Side-chain replacements in a minibinder against a phage tail terminator-like protein

The site on this phage tail terminator-like protein, from an unclassified Haematobacter, posed a problem of mixed chemistry. Nonpolar side chains lay among charged ones across helices, strand and loops, so a binder had to cover greasy surface while accommodating polar groups.

The target sequence, possibly one domain of the protein: MPVPAIETRIWMALKNRLLSLSLPPIAWPAAIFEKPDGPWIDVMNIMADNARIMVGSRGQHDRSGTLQLLVHHKLGTDYALSQETAGQIAAHFWPDLNMEFLGVRVRVIRAPDVHEGYRSDDGWWVTPIRIRWQSFS

The starting 79-residue minibinder: MTEKEKAFKKLIKDLKDKAKEFKEKGGSAEAFDDFLLEFWEKAEKLLAETGLAADTYELFQDFDQKFLKAMDKIYKELQ

Predicted complex (target, then binder):
Amino acid sequence: MPVPAIETRIWMALKNRLLSLSLPPIAWPAAIFEKPDGPWIDVMNIMADNARIMVGSRGQHDRSGTLQLLVHHKLGTDYALSQETAGQIAAHFWPDLNMEFLGVRVRVIRAPDVHEGYRSDDGWWVTPIRIRWQSFS
Amino acid sequence: MTEKEKAFKKLIKDLKDKAKEFKEKGGSAEAFDDFLLEFWEKAEKLLAETGLAADTYELFQDFDQKFLKAMDKIYKELQ
């Protein structure tokens, strides 16, 4: 069985893109993470169900999902700064951006959504970014 | 942190040394896949055991970036 699996390579491609950027500390999925004093990001990749399996005559597989970044600023941080930070991060994931890792290509399929922020129970202003991606393999 | 830093650097060095062995001696596709899995699991375990703290974040992010870059480069050279 070839390893890492396609789903893992998709994640590695997304992670590699994030690691190439100058970002606040990232709480990677499943990792132990101590919150810093300053801004930080919670990252999750949400795989979509592959309802379009077997598109075309060759039995090709189409994978898609959402890379979610939850940007955290301590409550009391200027609101405009929080929004600017999220916007600058989102700008790195433009439509048709291709990310390749271990032979797997992952493409951003539309401009990222920067959603309205909210207060967390533990004292953070959280600004969600949702990045839709697709990988044909 | 010096001991953890040494472990990360050793892992990257061992990855590159094993890749050179594959380049010089060859191997089956299965052996190459097993090599990638072995090193990915070692990297995952080391990162999980270390945890991410504010004082060490940059060091471990640097390791993670270098490891992924090395892994992808090796794949492209030997596929």

All structures were computed, and each verdict reflects a predicted interface score rather than a measured affinity. Every design was made from, and compared with, the best one so far, called the parent sequence. Replacements always refer to the binder.

At the start, binder helix 2 lay against target Pro2, Val3, Thr8 and Met12. The following loop paired with the backbone of target Ile32 and Glu34, and helix 3 ran from target Pro25 past Lys15 and Leu19 to Phe101 and Leu102.

The first design, T2S/L36M/W40F, was far inferior by the score. Binder Trp40 had packed against target Thr8 and Met12, Leu36 had grazed target Val3, and Thr2 had no steady contact. The variant could not be docked reliably, leaving the cause unresolved.

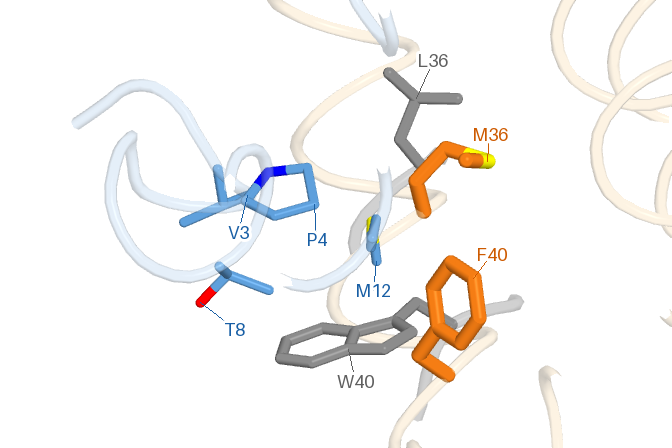
W40F and L36M overlaid on the parent pose near target Val3, Thr8 and Met12, with old side chains gray, new ones orange and target residues blue. The close-ups each come from a single predicted structure, whose polar contacts are dashed; only those that persist from model to model count as bonds in the text.

L37I/L52S/D72E was expected to reduce affinity greatly. It altered three parts of the interface at once: binder Leu37 on target Val3, Leu52 along target Ile32 to Glu34, and Asp72 at target Phe101 and Leu102. No credible binding mode remained to show which mattered.

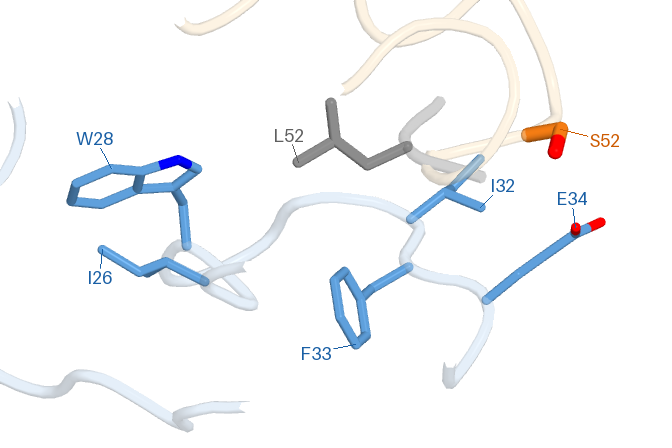
L52S overlaid on the parent pose beside target Ile32, Phe33 and Glu34.

With M71L/D72E/K73E, the score again fell far below the parent's. Binder Met71 had only brushed target Leu102, and Lys73 had no stable partner. Lengthening Asp72 might have disturbed its hydrogen bond to the target Leu102 backbone, but the placement was too uncertain to tell.

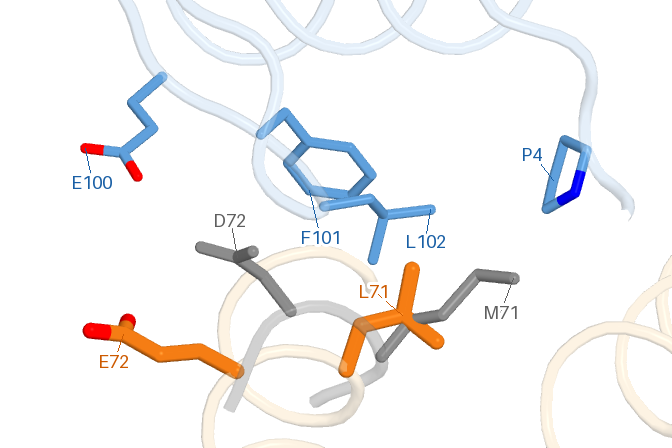
D72E and M71L overlaid on the parent pose near target Phe101 and Leu102.

L68Y/K69F/D72S was also far inferior, with no dependable pose. Binder Leu68 had nestled among target Lys15, Asn16 and Phe101, where tyrosine may have been too bulky. The design also shortened Asp72 and put an aromatic ring at position 69, previously out of contact.

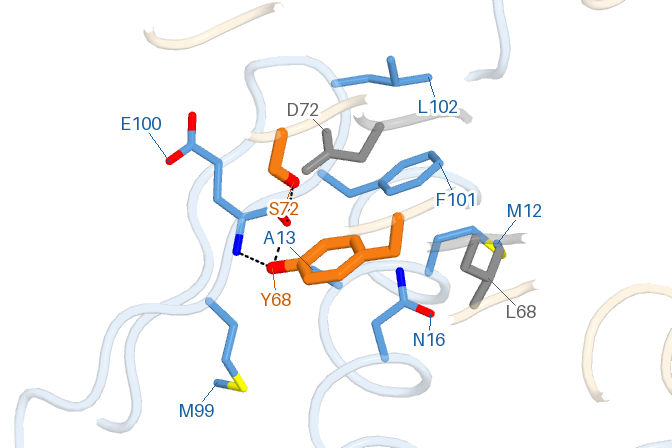
L68Y and D72S near target Met12, Asn16, Phe101 and Leu102.

G51P/L52T/A54P was superior by the score and became the parent sequence. Binder Pro51 packed against target Ile32, which glycine had scarcely reached. Thr52 kept the backbone hydrogen bonds to target Ile32 and Glu34 and the packing on Phe33, while Pro54 met target Pro36 as alanine had. Prolines and a β-branched residue restrict backbone motion, so the loop may have been better held for pairing, though no single replacement could be credited.

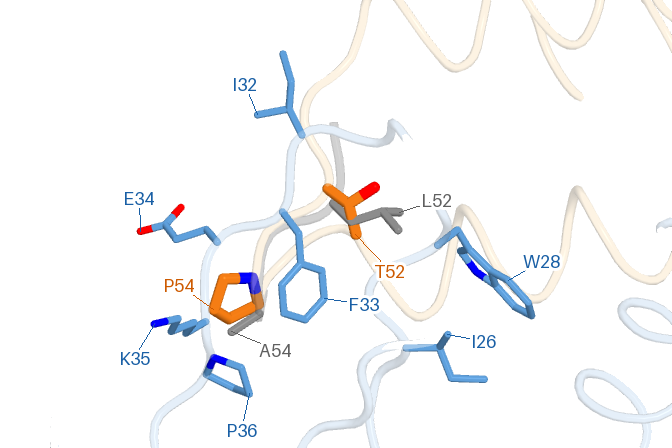
L52T and A54P along target Ile32, Phe33, Glu34 and Pro36.

For Y57H/L68Q/Y75D, a large reduction in affinity was predicted. Binder Tyr57 had covered target Pro25 and Pro36, Leu68 had met target Phe101, and Tyr75 had rested on target Leu102 and Gly103. All three became more polar, and the loss of nonpolar surface plausibly explained why no convincing complex emerged.

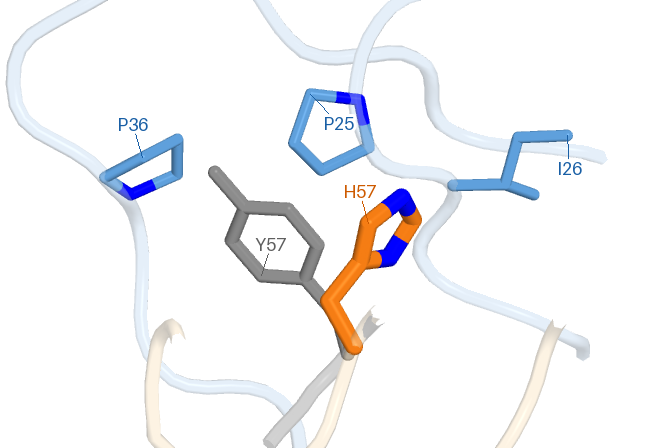
Y57H overlaid on the parent pose near target Pro25, Ile26 and Pro36.

T52W/M71V/D72I scored far below the parent and could not be placed with confidence. Tryptophan may have crowded the backbone pairing at binder position 52. Isoleucine at 72 could not hydrogen-bond through its side chain to target Leu102, and valine shortened a residue that had lightly touched target Met12, Phe101 and Leu102.

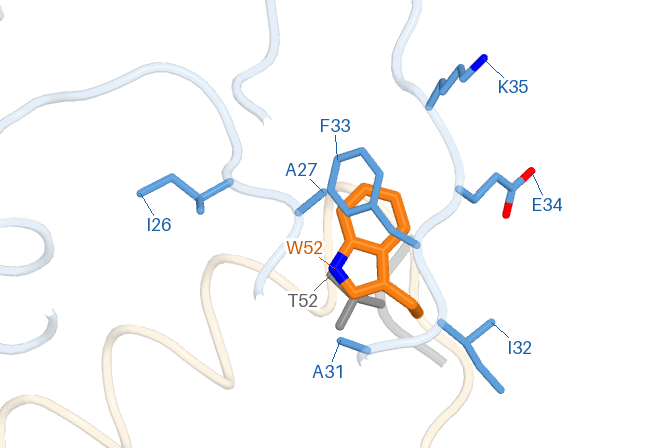
T52W overlaid on the parent pose beside target Ile32, Phe33 and Glu34.

W40F/E41L/D72E was expected to enhance affinity and was carried forward. Binder Phe40 packed on target Thr8 and Met12 as tryptophan had, so the smaller ring evidently sufficed. Leu41, like the glutamate before it, made no steady contact. Glu72 stayed on target Phe101 without the hydrogen bond to Leu102, and binder Gln61 left target Leu19. These contacts did not explain the gain, but W40F and D72E, both previously seen in inferior designs, were clearly acceptable in this combination.

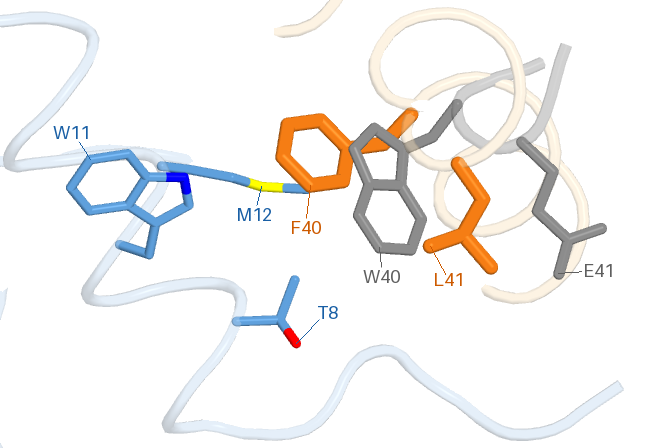
W40F and E41L near target Thr8, Trp11 and Met12.

D33N/Y57F/E72K proved far inferior by the score, and its pose was unreliable. In the parent, binder Asp33 formed a salt bridge with target Arg9, and Tyr57 hydrogen-bonded to the target Glu34 backbone while packing on Pro25, Phe33 and Pro36. The design removed both the Asp33 charge and the tyrosine hydroxyl, and reversed the charge beside target Phe101. Any of these could have contributed.

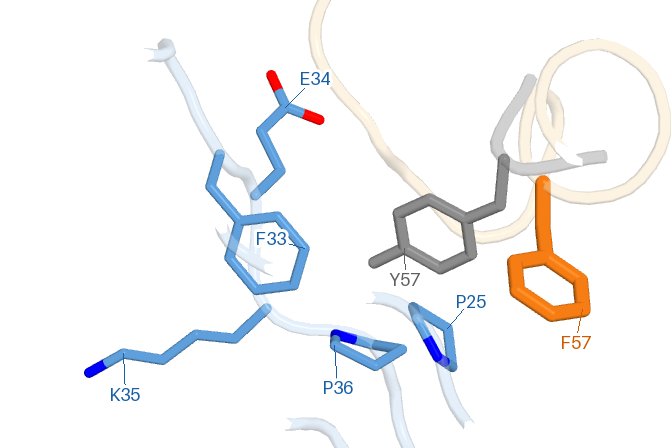
Y57F among target Pro25, Phe33, Glu34 and Pro36.

Predicted affinity dropped sharply with D34E/Y57M, which gave no trustworthy complex. Binder Asp34 had made only glancing contact with target Val3, and glutamate preserved its charge. The likelier cause was methionine, which offered neither the flat ring nor the hydroxyl of Tyr57.

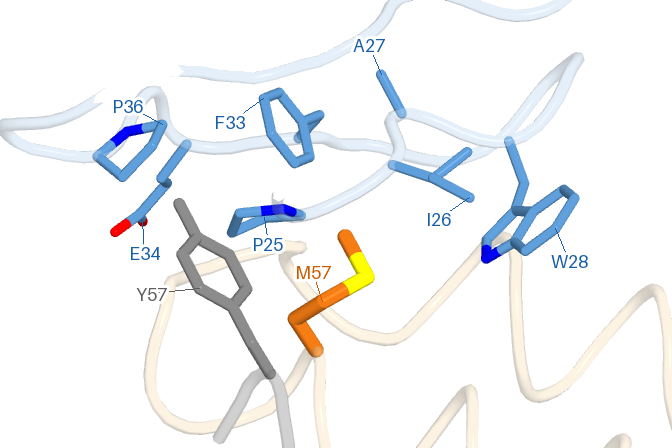
Y57M near target Pro25, Phe33, Glu34 and Pro36.

The double reversion P54A/E72D was inferior by the score. Binder Asp72 regained its hydrogen bond to target Leu102, and Ala54 touched target Pro36, whereas Pro54 had by now settled on Glu34. Binder Tyr57, Gln61 and Met71 picked up contacts, but Thr52 lost its backbone bond to target Ile32 and its packing on Phe33, and the Asp33 salt bridge disappeared. Those losses apparently outweighed the gains.

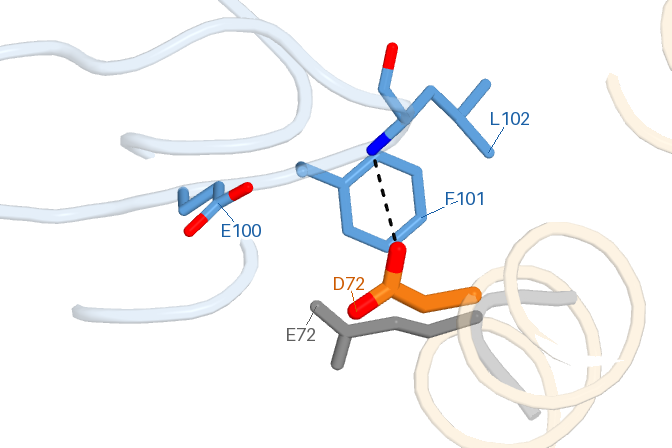
E72D beside target Glu100, Phe101 and Leu102.

E38R/P54S/Q65A was expected to reduce affinity substantially. Binder position 38 stayed out of contact, and Ala65 lost the hydrogen bond that glutamine had made to the target Leu19 backbone. Ser54 shifted from target Glu34 to Pro36, while binder Thr52 lost both backbone bonds and its packing on target Phe33. Loop pairing had now deteriorated twice when Pro54 was removed, suggesting that proline supported it.

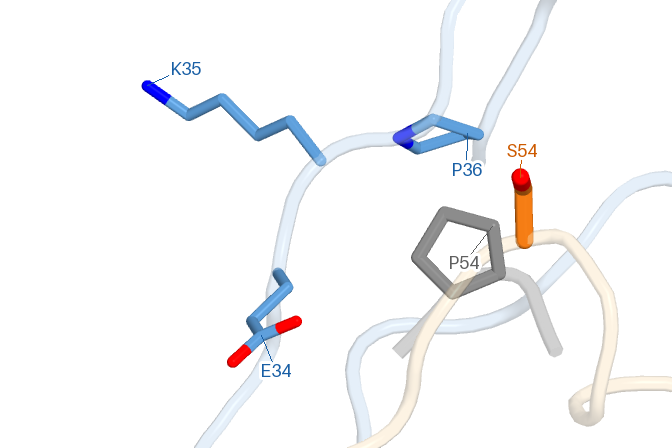
P54S near target Glu34, Lys35 and Pro36.

A53L/D64Y fell far short of the parent by the score. Binder Leu53 packed on target Glu34 much as alanine had. Tyr64 spread over target Met12, Lys15 and Leu19 but gave up the salt bridge from Asp64 to Lys15. Although binder Phe40, Gln61 and Leu68 added packing, Asp33 lost target Arg9, and Tyr57 lost Phe33 and its bond to Glu34. Extra nonpolar contact seemed a poor exchange for these polar interactions.

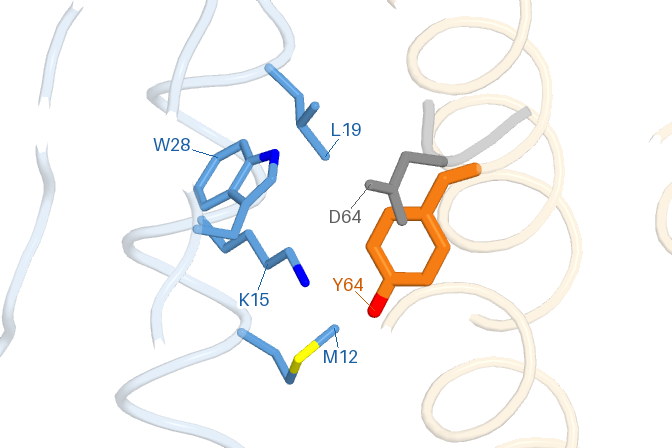
D64Y near target Met12, Lys15, Leu19 and Trp28.

L37I/T52S/Q65K was superior by the score and became the next parent sequence. Binder Ile37 lay against target Ala5, Thr8 and Arg9, whereas leucine had touched Pro2 and Pro4, perhaps seating helix 2 better on the target helix. Ser52 retained both backbone bonds without packing on target Phe33, and Lys65 traded a hydrogen bond for packing on target Leu19. Ile37, Ser52 and Glu72 had fared very poorly together in the starting sequence, so their effect depended on the surrounding residues.

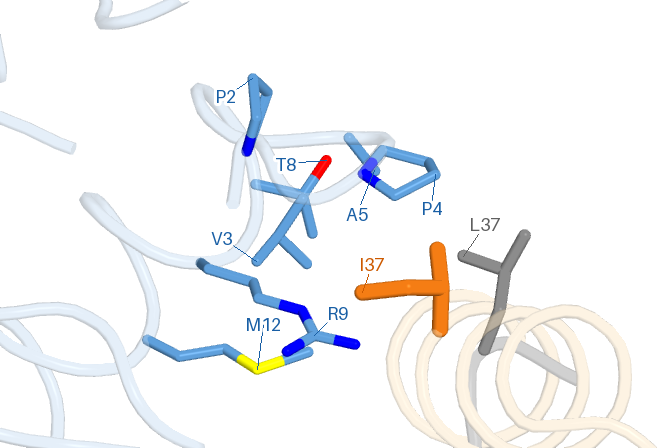
L37I near target Pro2, Pro4, Ala5, Thr8 and Arg9.

Q61L/D64Y was predicted to reduce affinity by a wide margin. Binder Leu61 packed on target Leu19, which glutamine had only skimmed, but Tyr64 again touched target Lys15 without a salt bridge. Despite new contacts from binder Ala48, Tyr57 and Lys65, Ser52 lost both backbone bonds and Ala53 left target Glu34. Both designs with Tyr64 thus disturbed distant contacts, suggesting that Asp64 helped to position the binder.

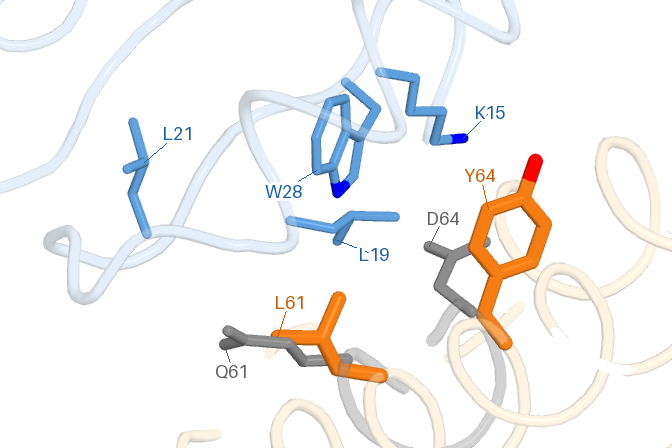
D64Y and Q61L near target Lys15, Leu19 and Leu21.

For K25E/P51G, the prediction was enhanced affinity, and both replacements were kept. Binder position 25, in helix 1, made no steady target contact with either charge. Gly51 surrendered most of the packing on target Ile32, while binder Ala48 gained contact with target Ala31. Glycine may have let the end of helix 2 settle closer, although a contribution from the charge reversal could not be excluded.

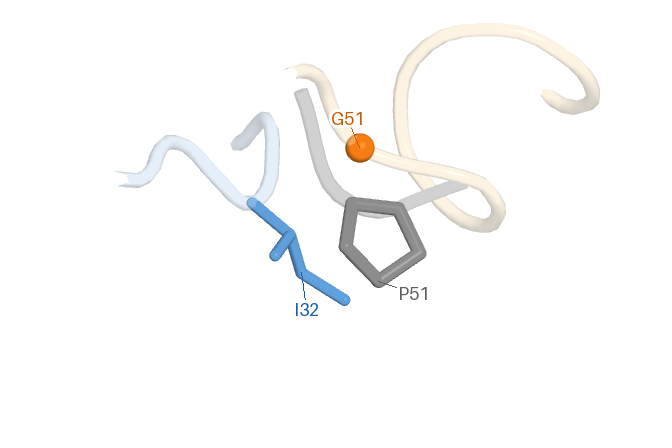
P51G beside target Ile32.

P54F/Y57M/Y75F was far inferior by the score, with no reliable docking. It removed binder Pro54 from target Glu34, the Tyr57 ring from target Pro25, Phe33 and Pro36, and the hydroxyl from Tyr75 near target Leu102. Earlier designs made the first two the stronger suspects.

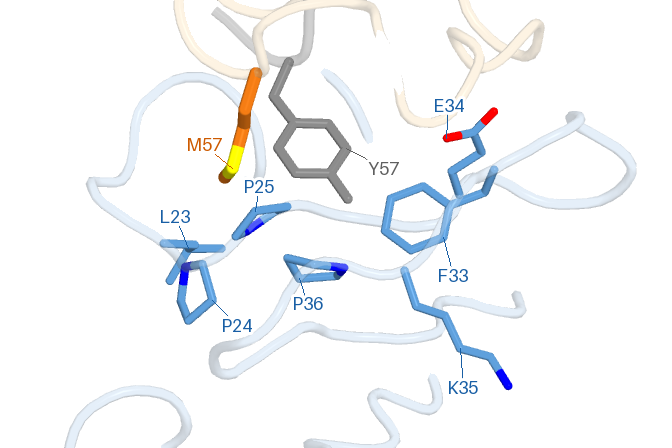
Y57M overlaid on the parent pose near target Pro25, Phe33, Glu34 and Pro36.

K20R/D34E/S52A was about equal to the parent by the score and was not adopted. Binder positions 20 and 34 had no steady target contact before or after. Ala52 made the same backbone bonds to target Ile32 and Glu34 as serine, so that pairing needed no side-chain hydroxyl. The tolerance of D34E here also pointed to Y57M as the liability when those two had been combined.

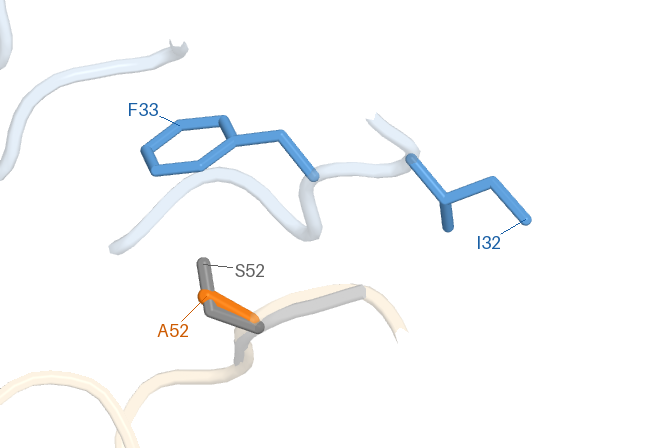
S52A beside target Ile32 and Phe33.

The best design overall was therefore the one produced by K25E/P51G. It differed from the start by K25E/L37I/W40F/E41L/L52S/A54P/Q65K/D72E, was far superior by the score, and had a confidently predicted interface.

Its sequence: MTEKEKAFKKLIKDLKDKAKEFKEEGGSAEAFDDFLIEFFLKAEKLLAETGSAPDTYELFQDFDKKFLKAMEKIYKELQ

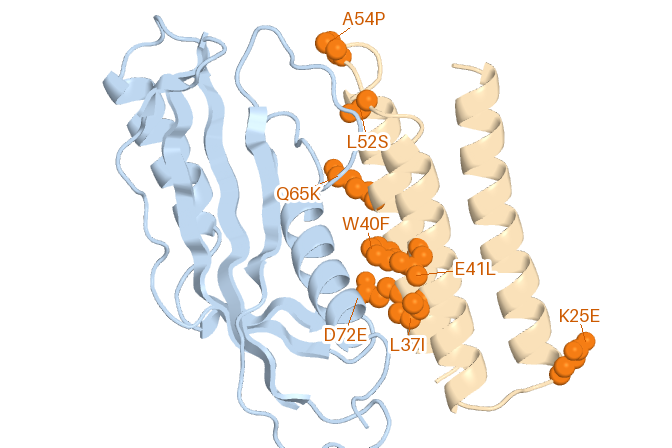
The final complex, with the target pale blue, the binder pale orange and side chains that differ from the start as orange spheres.

The predictions favored a binder that paired its backbone with target Ile32 and Glu34. A small residue at binder position 52, serine or alanine, sufficed, with glycine at 51 and proline at 54. Beside this loop, tyrosine at 57 supplied a ring for target Pro25, Phe33 and Pro36 and a hydrogen bond to Glu34. Every design that replaced it lost a credible pose, although it was never changed alone.

On the target helix, the models favored nonpolar packing flanked by acids. Binder Ile37 and Phe40 covered target Ala5, Thr8, Trp11 and Met12, and Lys65 lay on target Leu19. Binder Asp33 paired with target Arg9, while Asp64 and the untested Glu44 paired with target Lys15. Binder Leu68, Glu72 and Tyr75 completed the interface over target Asn16 and Phe101 to Gly103.

The predictions argued against bulky aromatics at binder positions 52, 64 and 68, polar substitutes for Leu68 or Tyr75, and removal of Pro54 or Tyr57, with the caution that all were tested in combinations. Added packing was not favored when it came at the cost of the salt bridges or the backbone pairing.